Designing a minibinder against 5-carboxymethyl-2-hydroxymuconate isomerase

The starting design is an 81-residue minibinder, an acidic loop followed by two helices, that lies across a patch of helices and loops on 5-carboxymethyl-2-hydroxymuconate isomerase from Comamonas. Nothing here comes from measurement: every structure and every effect on binding is predicted.

Target: MPHMYVEYTNNLQGLNEAALMEALNATVCGHPTVSDEADVKTRIAQVSHYRIGLNSAGRAFAHVELRLMAGRTAEVKKELSDRIAAVLKSVIPAQAGLEVQLSVDIVDMDKPSYFKGKL

Starting design: DEEEEEAEDEEDEDMSPEERYRLKVRNATRALQILMRALRQNYGDSASGSRRRREVYRLRQDMLRLQRRRLQRKLRRQRQQ

Computed backbone of the complex, before any changes:
Amino acid sequence: MPHMYVEYTNNLQGLNEAALMEALNATVCGHPTVSDEADVKTRIAQVSHYRIGLNSAGRAFAHVELRLMAGRTAEVKKELSDRIAAVLKSVIPAQAGLEVQLSVDIVDMDKPSYFKGKL
Amino acid sequence: DEEEEEAEDEEDEDMSPEERYRLKVRNATRALQILMRALRQNYGDSASGSRRRREVYRLRQDMLRLQRRRLQRKLRRQRQQ
Repeated sequence: MPHMYVEYTNNLQGLNEAALMEALNATVCGHPTVSDEADVKTRIAQVSHYRIGLNSAGRAFAHVELRLMAGRTAEVKKELSDRIAAVLKSVIPAQAGLEVQLSVDIVDMDKPSYFKGKL
Repeated sequence: DEEEEEAEDEEDEDMSPEERYRLKVRNATRALQILMRALRQNYGDSASGSRRRREVYRLRQDMLRLQRRRLQRKLRRQRQQ
């Protein structure tokens, strides 16, 4: 049931989207609290209209939201976010003159209202 | 409201604790290989690249220790039943 939503600013160049998504999925699938690798779904979007604080010049961001069923402790969620952050730091190439801000958010989902099935 | 995440932790099938552990080790190893490839592409054999590779290797080893502890707890509970 894990869903990852990745967004990054379009001034972040040289990002291999396929490699990033592969690394994110492998990392989440390898976590003790994730049962089925086939359930991990990731999508990525390049954002062309954005603002970073009061001055966007020389700034970029990449953000990952991981949605999981509720019930994990804060410690487990922090472990997940730290490992996702390591993926971002590894896969996103550094760019001279560009401050790339990274963030990860773990969001609880409501299991009683969640549908999972096949066509 | 713990039942939702207990479902992910509580085996949705008849996989043994040992089989689940082996699967998690395999997935963590795949993640490491992907990160190492990315670091080679982005940083090559530089000192910075070497430092970053050591960091991701340490994170994998830490995760394997957590996996091993989880396996041992499950095996102890089985013996107590």

The binder's first helix lays Ala31, Ile34, Leu35, Ala38 and Leu39 against two target helices, while its Lys24 and Asn42 hydrogen bond to target backbone. The second helix meets the target's Gly30 to Pro32 loop and Arg83. Each design below changes the binder and is compared with the working design, the best so far.

Design 1. L39Q replaces a first-helix leucine that rests against the target's Ser90. Under this change, predicted affinity falls steeply, and the starting design stays. The variant has no reliable pose from which to read contacts. Glutamine is close to leucine in size but polar, so the likely cost is lost hydrophobic packing.

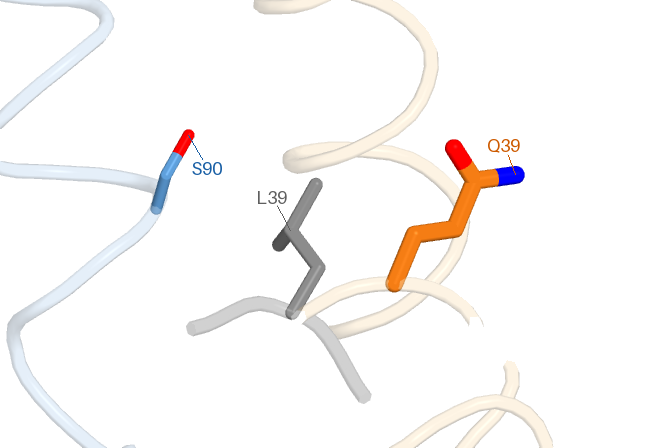
L39Q laid onto the earlier pose beside target Ser90, with the old side chain gray, the new one orange and target residues blue. In every panel, a dashed line is a polar contact in that particular model; the discussion ignores those that don't recur across predictions.

Design 2. Y43R changes a first-helix tyrosine that only grazes the target's Lys89, Ser90, Ile92 and Ala94. The binder with Y43R is predicted to underperform the working design by a wide margin and is dropped. Its placement is uncertain, and such light contacts do not explain so large a loss. Added positive charge near Lys89 may contribute.

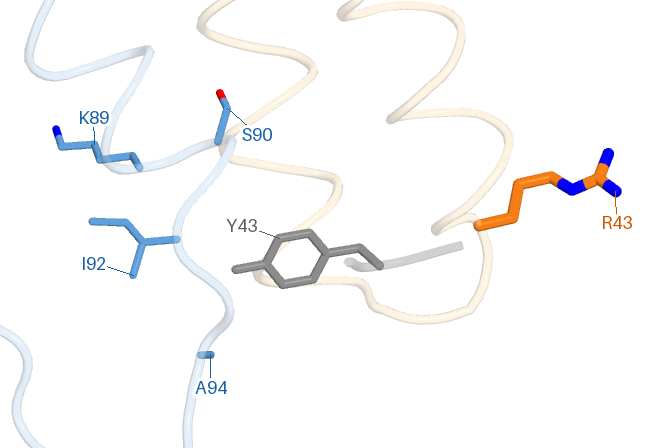
Y43R laid onto the earlier pose, with target Lys89, Ser90, Ile92 and Ala94.

Design 3. R20K, A38I and L39I all fall in the first helix, where Arg20 brushes the target's Ser35, Ala38 packs against Val91 and Leu39 against Ser90. For this variant, we'd expect weaker binding than the working design's, so it is set aside. No dependable pose emerges. Isoleucine branches close to the backbone and may fit poorly here, but the three changes cannot be separated.

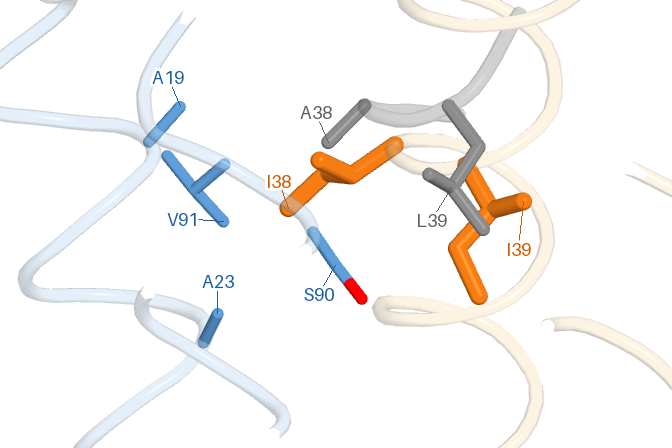
A38I and L39I, with target Ala19, Ala23, Ser90 and Val91.

Design 4. E5Q neutralizes a loop glutamate with no lasting target contact, and Y43L replaces the tyrosine lying lightly near the target's Ala94. What the pair does to predicted binding is weaken it greatly, and neither is kept. The pose is again unresolved. Alongside design 2, this suggests that the ring at 43 matters, though E5Q may share the blame.

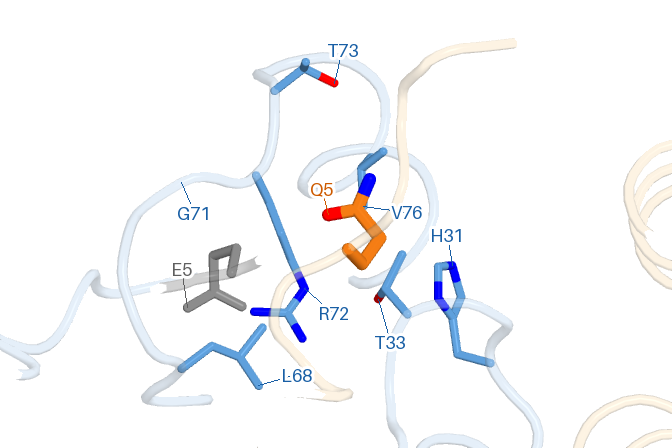
E5Q laid onto the earlier pose, with target residues including Gly71, Arg72 and Thr73.

Design 5. E8F removes a loop glutamate that touches the target's Met1 and forms a salt bridge with Arg72, while L39F enlarges the leucine on Ser90. This pair versus the working design, in predicted binding: a large advantage to the working design, which stays. The variant cannot be placed with confidence. Phenylalanine cannot form the salt bridge and may crowd Ser90, and either could account for the loss.

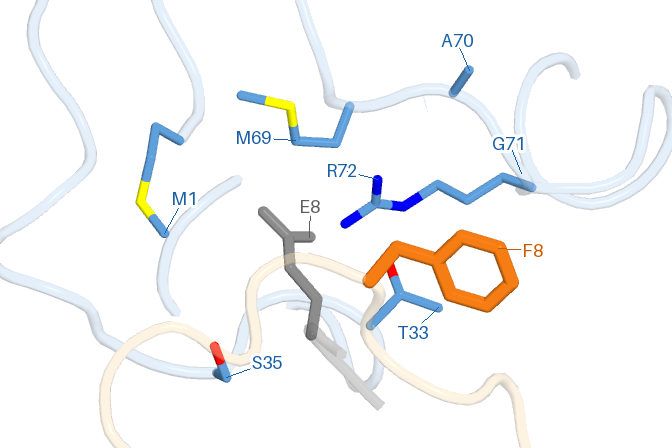
E8F, with target residues including Met1, Met69 and Arg72.

Design 6. M63Y changes a second-helix methionine nestled among the target's Gly30, His31, Pro32 and Arg83. Under M63Y, modelled affinity drops sharply, and the change is discarded. There is no trustworthy pose, but a flexible methionine can plausibly follow this uneven surface where a broad, rigid ring cannot.

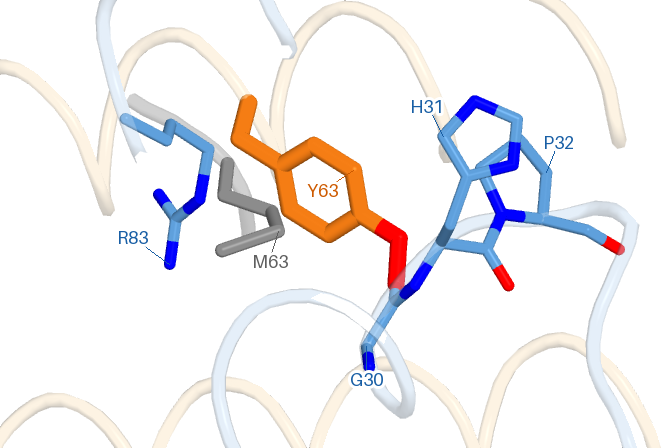
M63Y, with target Gly30, His31, Pro32 and Arg83.

Design 7. A7V enlarges a loop alanine that skims the target's Ser35. Q67L replaces a second-helix glutamine that hydrogen bonds to the backbone of target Gly30 and lies against Pro32. The binder with both is predicted to outbind the working design by far, and takes its place. Val7 meets the target's Gly71 and Arg72, and Leu67 stays on Pro32 without the hydrogen bond. The binder's Arg70 now also reaches Pro32 and its Leu59 packs on Arg83, while its Lys24 leaves Pro32 and its Asn27 loses a bond to Cys29. Leucine probably suits the nonpolar proline ring, although this design alone cannot divide the credit.

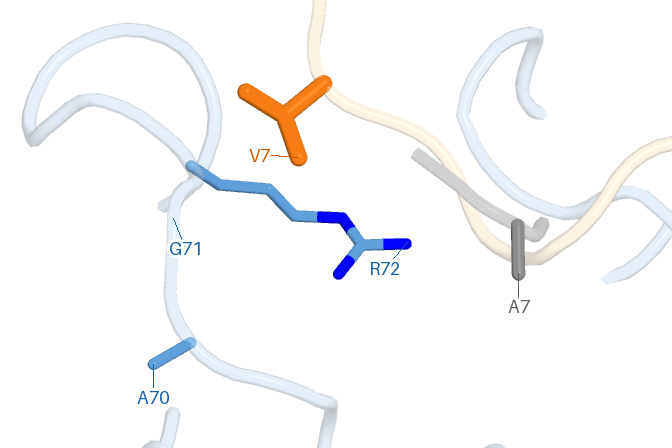
A7V, with the old binder laid onto the new pose beside target Ala70, Gly71 and Arg72.

Design 8. E10Q alters a loop residue whose backbone bonds to the target's Ser35, and L67F and R70K alter second-helix residues resting on Pro32. For this variant, we'd expect much weaker binding than the working design's, and it goes no further. Phe67 still covers Pro32, but Lys70 hardly reaches it. Gln10 has no stable partner, and the binder's Arg20 loses its bond to Ser35. Loosening at either site could explain the result.

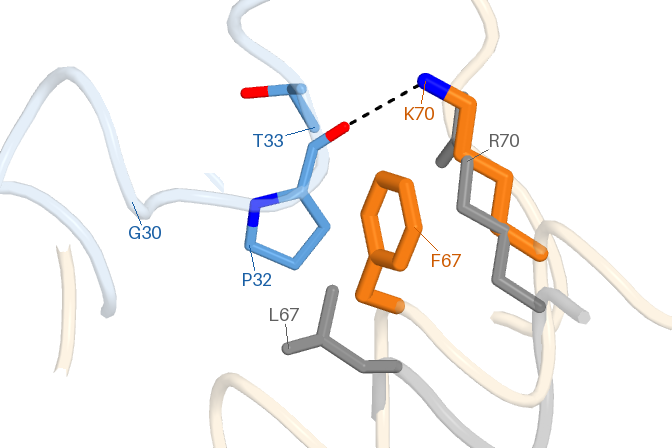
R70K and L67F, with target Gly30, Pro32 and Thr33.

Design 9. I34F changes the first-helix isoleucine that sits on the target's Glu22 and Ala23. What I34F does to computed binding is weaken it severely, so isoleucine stays. Phe34 keeps Glu22 but loses Ala23, and a new contact between the binder's Leu66 and Pro32 does not compensate. The ring is probably too bulky to settle between the helices.

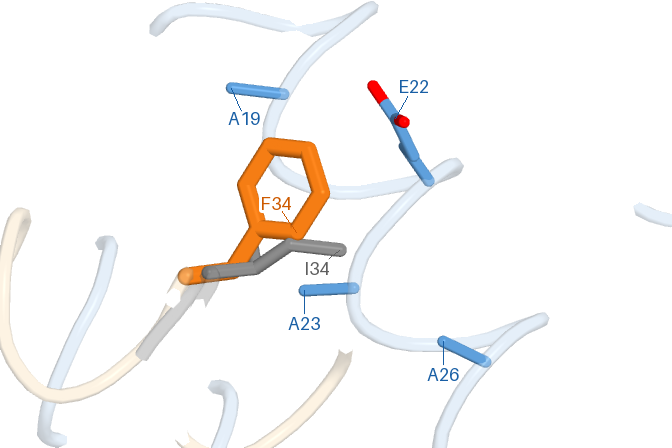
I34F, with target Ala19, Glu22, Ala23 and Ala26.

Design 10. V7A trims the valine on the target's Gly71 and Arg72, and E10D shortens the glutamate at Ser35. N42H replaces the first-helix asparagine that bonds to the backbone of Ser90 and Val91 and touches Pro93. These changes versus the working design, in predicted binding: advantage to the working design, which stays. Ala7 retains only Gly71. Asp10 keeps its bond, reaches the target's Met1 and forms a salt bridge with Lys111. His42 loses the Ser90 bond, and the binder's Leu59 no longer packs on Arg83. Asparagine's amide may serve those backbone groups better, though N42H is not tested alone.

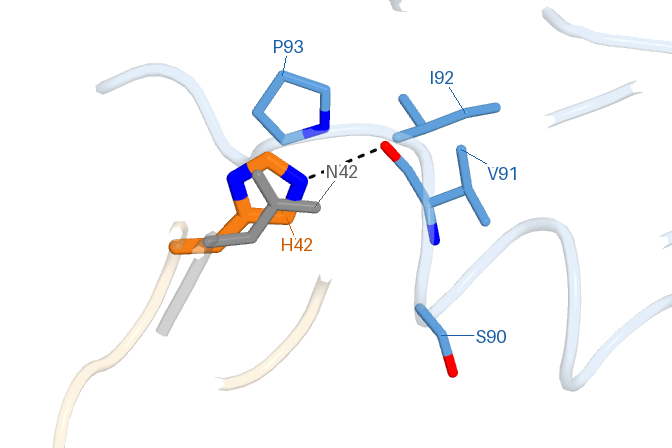
N42H, with target Ser90, Val91, Ile92 and Pro93.

Design 11. V7A now comes alone, again shrinking the loop residue on the target's Gly71 and Arg72. Under V7A, predicted affinity barely moves, and the working design keeps valine. Ala7 touches Gly71 only, and the binder's Met63 picks up Gly30. Since valine appears dispensable, the gain in design 7 most likely comes from Q67L, and the loss in design 10 from E10D, N42H or both.

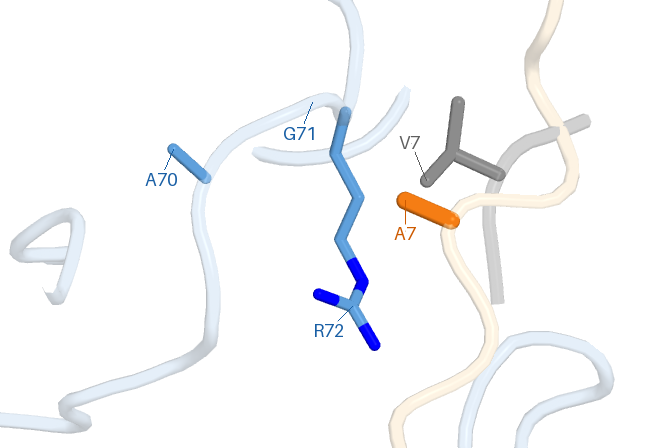
V7A, with target Ala70, Gly71 and Arg72.

Design 12. E10N changes the loop residue bonded through its backbone to the target's Ser35, and L39Q revisits the leucine on Ser90. The binder with this pair is predicted to underperform the working design and is not kept. Asn10 touches Ser35 without that bond, while Gln39 packs on Ser90 and gains a hydrogen bond to it. Read with design 1, this suggests that a polar contact is a poor trade for leucine, though E10N may also cost something.

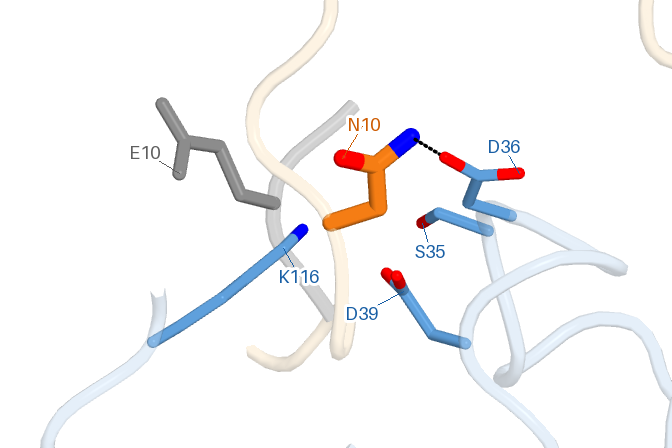
E10N, with target Ser35, Asp36, Asp39 and Lys116.

Design 13. N27Y enlarges a first-helix asparagine that lies against the target's Cys29. For the N27Y variant, we'd expect stronger binding, and it becomes the working design. Tyr27 keeps Cys29 and extends over the target's Gly30 and Glu37. Glycine leaves its backbone exposed, and a flat ring probably covers this area better than a short amide.

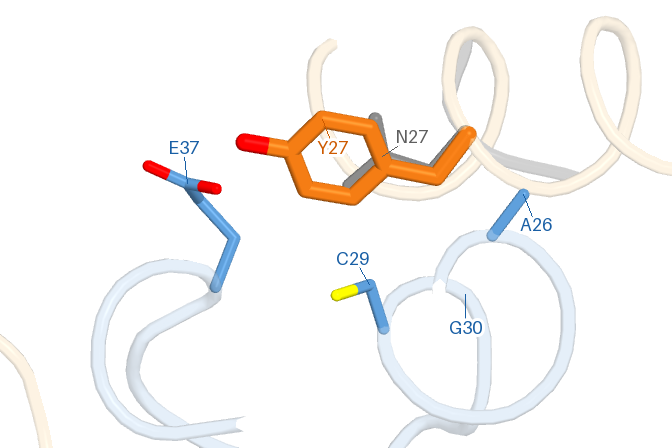
N27Y, with target Ala26, Cys29, Gly30 and Glu37.

Design 14. V7A again trims the valine on the target's Gly71 and Arg72. In the second helix, R60Y replaces an arginine that grazes Arg83, and R70H replaces one that packs on Pro32 and bonds to its backbone. What these changes do to predicted binding is strengthen it, and all three are carried forward. Ala7 keeps Gly71, Tyr60 still only grazes Arg83, and His70 rests on Pro32 without the bond. The contacts do not explain the gain. V7A was neutral earlier, so the arginine replacements are the likelier source, perhaps by easing repulsion near Arg83.

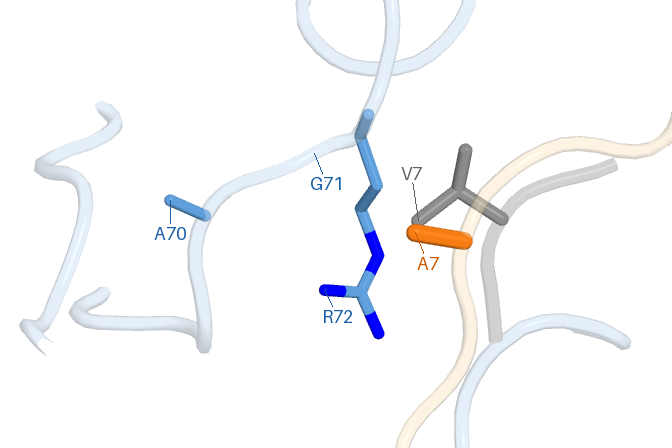
V7A, with target Ala70, Gly71 and Arg72.

Design 15. L35F enlarges the first-helix leucine on the target's Val87 and Ser90, Y43K replaces the tyrosine now on Ala94, and M63Y replaces the methionine on His31, Pro32 and Arg83. This variant versus the working design, in predicted binding: a large advantage to the working design, which stays. Phe35 adds the target's Ala23, while Lys43 loses steady contact. Tyr63 bonds to the backbone of target Thr27 and His31 and meets Gly30, but leaves Pro32. The binder's Asn42 loses its Ser90 bond, and its Leu59 stops packing on Arg83. Designs 2 and 6 make positions 43 and 63 suspects, and L35F cannot be judged separately.

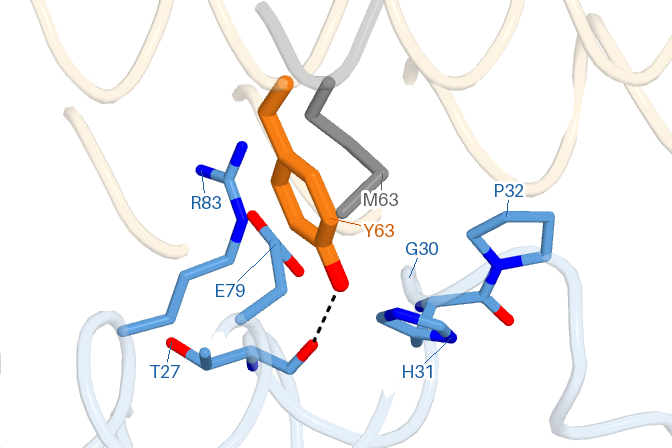
M63Y, with target Thr27, Gly30, His31, Pro32, Glu79 and Arg83.

Design 16. E6D shortens a loop glutamate that bonds to the backbone of target Thr73 and touches Val76. Y27H shrinks the ring over Cys29, Gly30 and Glu37. Under these changes, modelled affinity stays about level, and the working design is retained. Asp6 merely brushes the target's Ala70. His27 holds Cys29 and Glu37 but not Gly30, and the binder's Ala31 gains Thr27. A smaller ring seems adequate, unless the two changes offset each other.

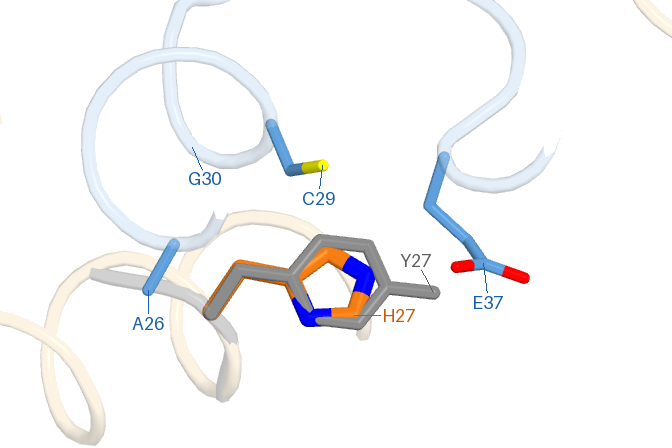
Y27H, with target Ala26, Cys29, Gly30 and Glu37.

The best overall is design 14, which has a confidently modelled interface and is predicted to bind far better than the start. It carries N27Y, R60Y, Q67L and R70H, with position 7 back at alanine.

Final design: DEEEEEAEDEEDEDMSPEERYRLKVRYATRALQILMRALRQNYGDSASGSRRRREVYRLYQDMLRLLRRHLQRKLRRQRQQ

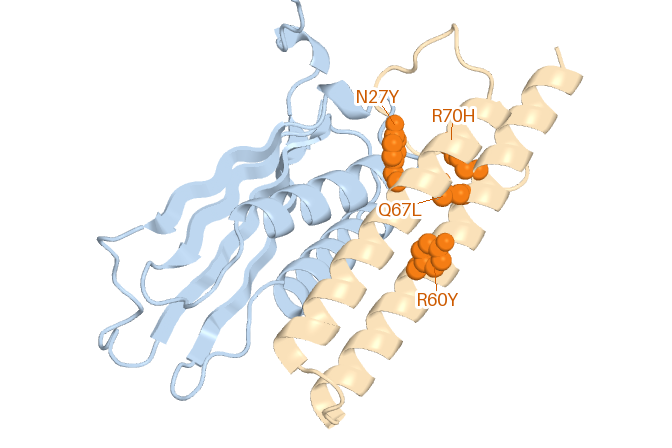
The final complex, with the target pale blue, the binder pale orange and side chains that differ from the start as orange spheres.

For this target, the predictions favor nonpolar cover of its Pro32 by binder Leu67 and a flexible Met63, and a ring at binder position 27 over its Cys29 and Glu37. Along the target's helices they favor aliphatic side chains of moderate size, Ile34 against Ala23 and Leu39 against Ser90, with Tyr43 nearby. Binder Lys24 and Asn42 supply hydrogen bonds to target backbone, though neither is tested alone. Tyr60 and His70 are favored only as a pair, and position 7 accepts alanine or valine. The predictions argue against phenylalanine at 34, tyrosine at 63, glutamine at 39 and positive charge at 43, even where a replacement offers new hydrogen bonds.